# A minibinder against acetylpolyamine amidohydrolase

The binder covered a mixed surface of acetylpolyamine amidohydrolase: an alanine-rich helix face bordered by charged residues and a loop bearing histidine and arginine.

Target sequence: MLTYFHPDQSLHHPRTYFSRGRMRMPQEVPERAARLVAAAFAMGFPVREPDDFGIAPIAAVHDTHYLRFLETVHREWKAMPEDWGDEAMSNIFVREPNALRGVLAQAARHLADGSCPVGEHTWRAAYWSAQSALAAAAAVRDGAPAAYALCRPPGHHARVDAAGGFCYLNNAAIAAQALRARHARVAVLDTDMHHGQGIQEIFYARRDVLYVSIHGDPTNFYPAVAGFDDERGAGEGLGYNVNLPMPHGSSEAAFFERVDDALRELRRFAPDALVLSLGFDVYRDDPQSQVAVTTDGFGRLGHLIGALRLPTVIVQEGGYHIESLEANARSFFGGFGALRG

Starting binder sequence: MEEFFEELLREVVKRAEKSLETKDSKKLVEELREVIDRLMEKYGIDEKDKLLIAGAVFSIAIETIYESNQEFANRLHDDHSKYLEEVHEEELRQ

Binder helices 1 and 3 met the target helix spanning P30 to F41, while binder helix 4 reached target D8, H13 and R15. All structures were computed, and every binding outcome was inferred from them without measurement.

## Helices 3 and 4 and the N-terminal edge

Trial 1 changed binder L to E at position 51 and F to L at position 58, both in helix 3. L51 had rested against target P7 and L11, while F58 had grazed target H13. The variant was a far poorer predicted binder than the start and could not be placed reliably. A charge against a nonpolar patch may have been costly, though neither mutation was tested alone.

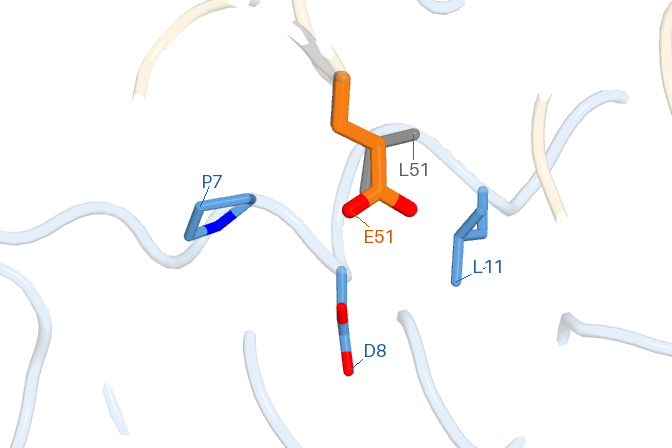
L to E at position 51, overlaid on the earlier pose, with the old side chain gray, the new one orange and target P7, D8 and L11 blue. Each close-up shows one of several predicted models, with close polar atoms joined by dashes; the text counts only contacts that most of the models share.

Trial 2 changed H to E at position 77 in helix 4. The histidine had lain against target H13 and R15, hydrogen bonding to R15 and the H13 backbone. By the score, the result was far inferior to the start. No dependable pose emerged, suggesting that a charge complementary to R15 could not replace the ring's fit.

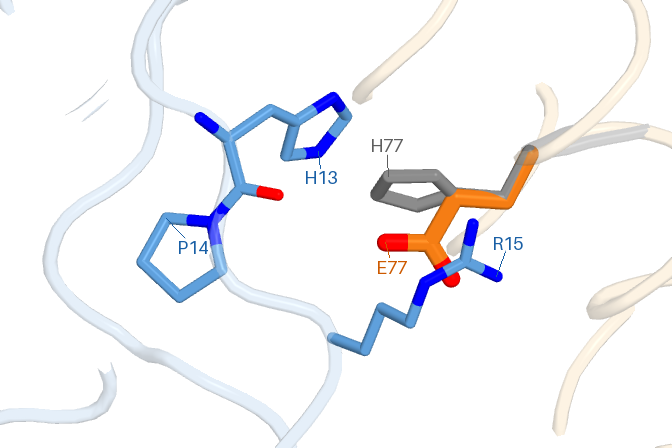
H to E at position 77, overlaid on the earlier pose beside target H13, P14 and R15.

Trial 3 changed E to S at position 2, a helix 1 site without a consistent target contact. This made a much poorer predicted binder, with an uncertain placement. The contacts did not explain the loss.

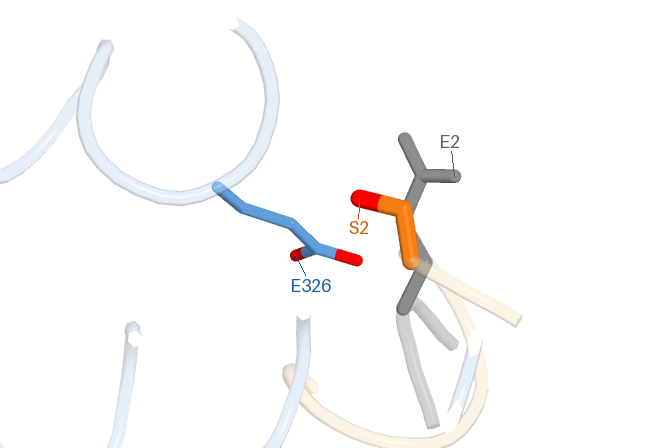
E to S at position 2, with target E326.

Trial 4 changed L to Y at position 51, replacing the leucine against target P7 and L11. The variant was far inferior by the score, and its pose was unresolved. Together with the glutamate variant, this suggested a preference for a moderately sized, nonpolar side chain.

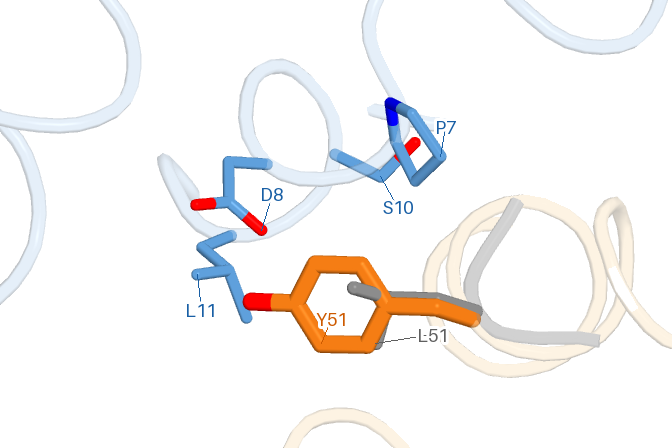
L to Y at position 51, overlaid on the earlier pose beside target P7, D8, S10 and L11.

Trial 5 changed E to K at positions 85 and 91 in helix 4. E85 had sat near the similarly charged target E120, and E91 had brushed target P7. A far poorer predicted binder resulted, leaving the start as the running best. Reversing a charge near E120 might have eased repulsion, but no reliable pose showed what outweighed that.

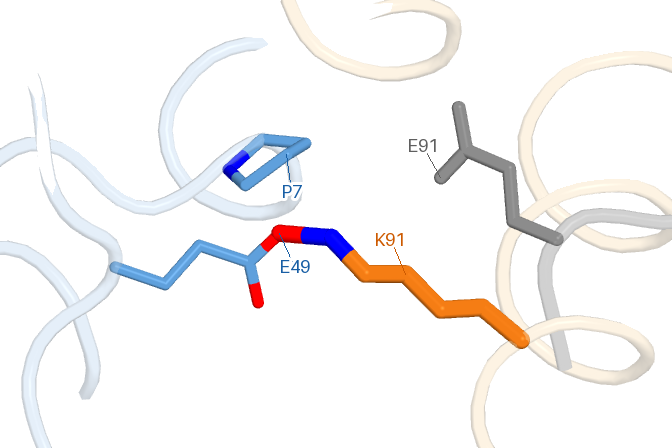
E to K at position 91, with target P7 and E49.

## Helix 3 against target P30 and E31

Trial 6 changed I to R at position 60, where isoleucine had leaned on target E31. The variant was superior by the score and became the running best. R60 formed a salt bridge with E31, and giving that carboxylate a partner probably outweighed repulsion from nearby target R35.

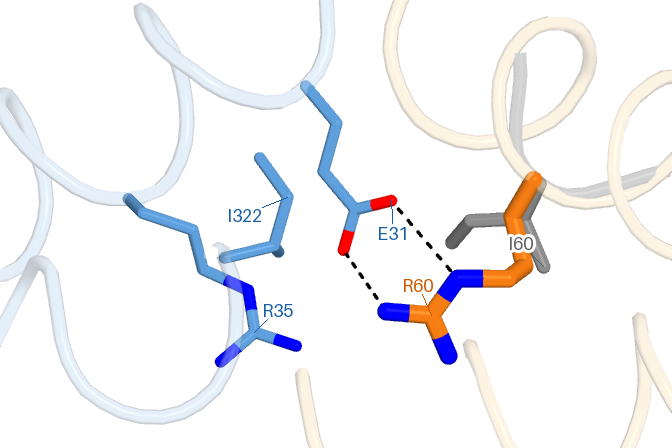
I to R at position 60, with target E31, R35 and I322.

Trial 7 changed A to G at position 56 and R to V at position 60. Both old residues had met target E31, through packing and the salt bridge respectively. This was a much poorer predicted binder than the running best, with no trustworthy pose. Valine cannot form a salt bridge and glycine tends to loosen helices, so either could have contributed.

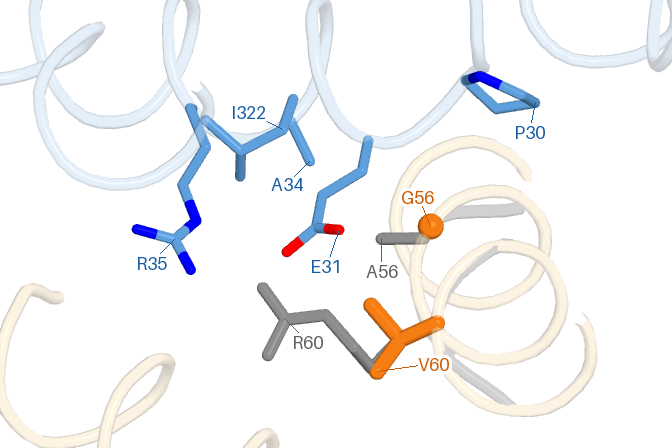
R to V at position 60 and A to G at position 56, with target P30, E31, A34 and R35.

Trial 8 changed S to M at position 59, which had sat against target P30. By the score, it was far inferior. The binder's placement became uncertain, perhaps because methionine needed more room than this close approach allowed.

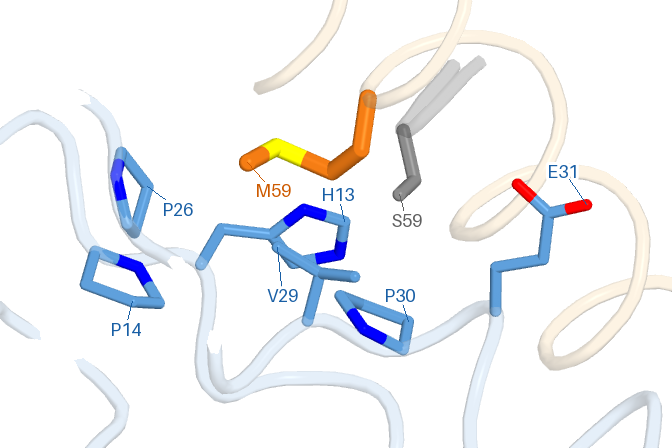
S to M at position 59, with target H13, V29, P30 and E31.

## Helix 4 and the flanking contacts

Trial 9 changed H to K at position 88, whose histidine had hydrogen bonded to target D8 and touched target L11 and R124. The variant was comparable by the score, so H88 stayed. Lysine formed a salt bridge with D8 but approached the positive R124, and the effects may have cancelled.

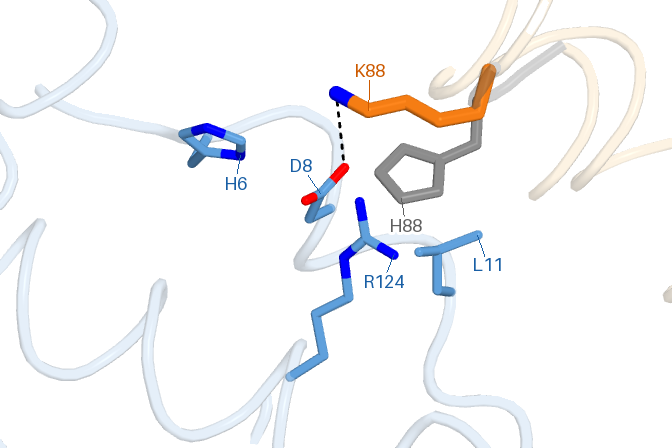
H to K at position 88, with target H6, D8, L11 and R124.

Trial 10 changed D to K at position 49 in helix 3 and H to N at position 77. D49 had skimmed target F41, while H77 had bonded to target H13 and R15. The pair gave a poorer predicted binder. K49 found no lasting partner, N77 touched R15 without either hydrogen bond, and binder H80 lost its bond to target H13. The missing bonds were a plausible cause, though not an isolated one.

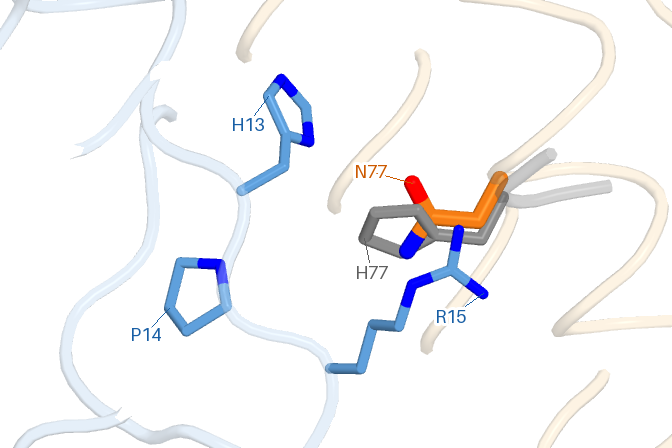
H to N at position 77, with target H13, P14 and R15.

Trial 11 changed F to L at position 5 in helix 1 and E to Y at position 91. Binder F5 had covered target A34 and A38, and E91 had lain near the negative target D8. This better predicted binder became the running best, retaining R60. Y91 lay against target H6, P7 and E49, hydrogen bonding to H6 and E49, while L5 kept only A34. Binder E2 gained contacts with target E326 and R330, and binder H80 lost its bond to target H13. Trading repulsion for a hydrogen-bonding ring probably helped, but the mutations were not separated.

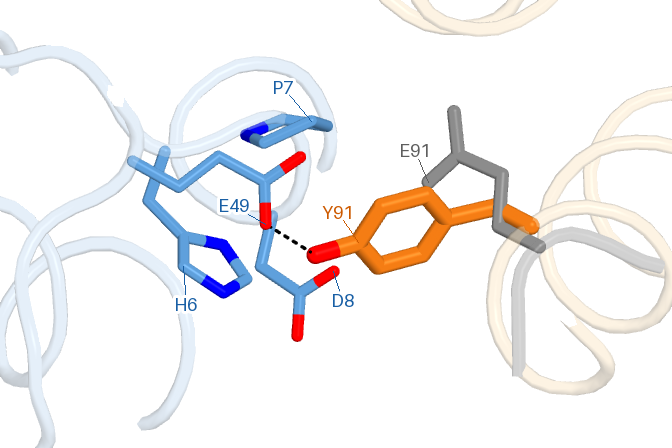
E to Y at position 91, with target H6, P7, D8 and E49.

Trial 12 changed H to R at position 77, where histidine had still bonded to target R15 and the H13 backbone. The outcome was inferior by the score. Arginine touched R15 but made neither bond. Like glutamate and asparagine, it apparently could not reproduce histidine's geometry.

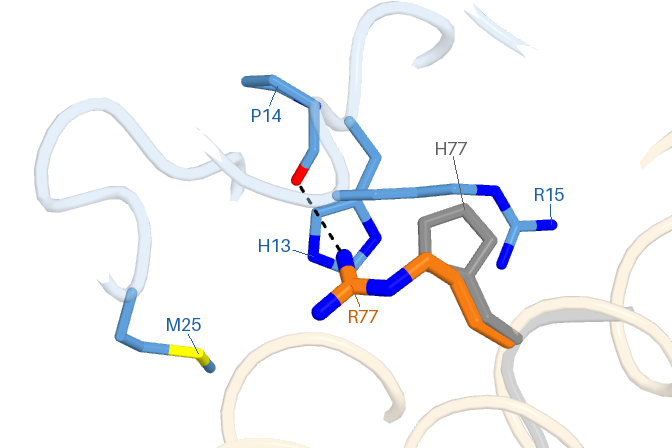
H to R at position 77, with target H13, P14, R15 and M25.

## The middle of helix 3 and the tip of helix 1

Trial 13 changed A to R at position 56 and S to F at position 59. A56 had touched target E31, while S59 had touched target P30 and hydrogen bonded to the E31 backbone. The variant was a far poorer predicted binder and had no settled pose. Crowding was a likely cause, as with methionine at position 59.

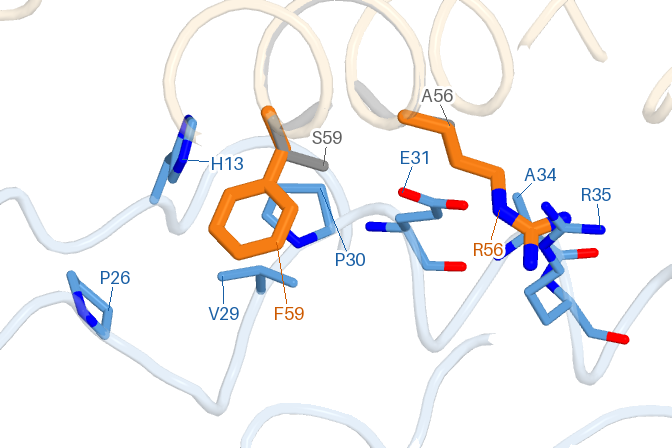
S to F at position 59 and A to R at position 56, overlaid on the earlier pose beside target V29, P30, E31 and A34.

Trial 14 changed E to S at position 2 and F to K at position 58. E2 had formed a salt bridge with target R330 while pressing against the negative target E326, and F58 had only grazed target H13. Superior by the score, this variant became the running best. S2 hydrogen bonded to E326, K58 lay along H13 and hydrogen bonded to it, and binder S59 gained contact with target V29. Reduced repulsion and the new bonds may have helped. Since the serine alone had fared badly in trial 3, its effect apparently depended on the surrounding sequence.

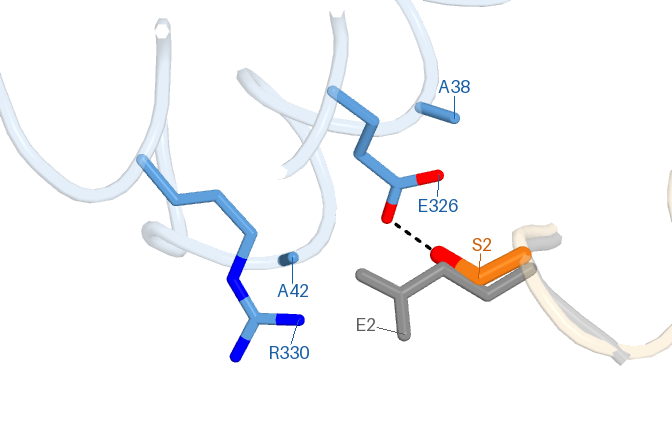
E to S at position 2, with target A38, A42, E326 and R330.

Trial 15 changed I to T at position 62, in marginal contact with target H13. The result was about level by the score, and I62 stayed. Threonine made equally little contact, which probably explained the tolerance.

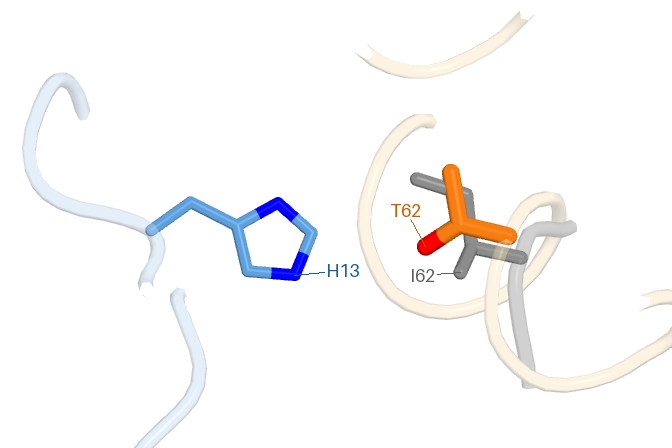
I to T at position 62, with target H13.

## The whole interface

The overall best, from trial 14, was a far better predicted binder than the start, with a confidently modelled interface. It carried the new residues S2, L5, K58, R60 and Y91.

Final binder sequence: MSEFLEELLREVVKRAEKSLETKDSKKLVEELREVIDRLMEKYGIDEKDKLLIAGAVKSRAIETIYESNQEFANRLHDDHSKYLEEVHEEYLRQ

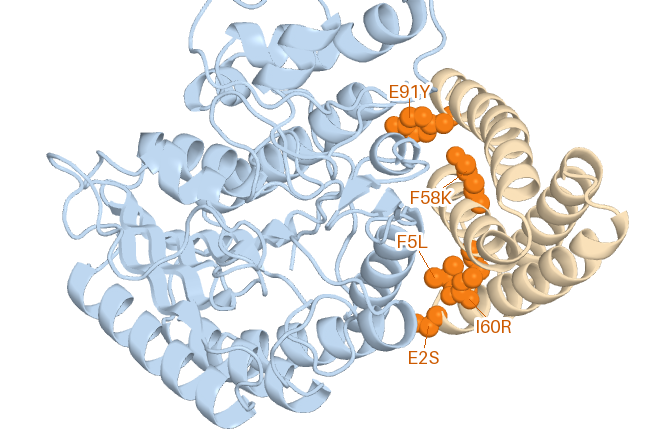
The final complex, with the target pale blue, the binder pale orange and side chains that differ from the start as orange spheres.

The predictions favored nonpolar packing with precisely placed polar partners: binder L51 against target P7 and L11, R60 paired with target E31, and H77 at the target's H13 loop. Binder L52 remained against target F5, A33, A34 and V37 but was never varied. Hydrogen bonds from binder S2, K58 and Y91 accompanied gains, though only in paired mutations. The predictions disfavored bulk at the small A56 and S59 pair, an acidic or aromatic residue at position 51, and every tested replacement of H77.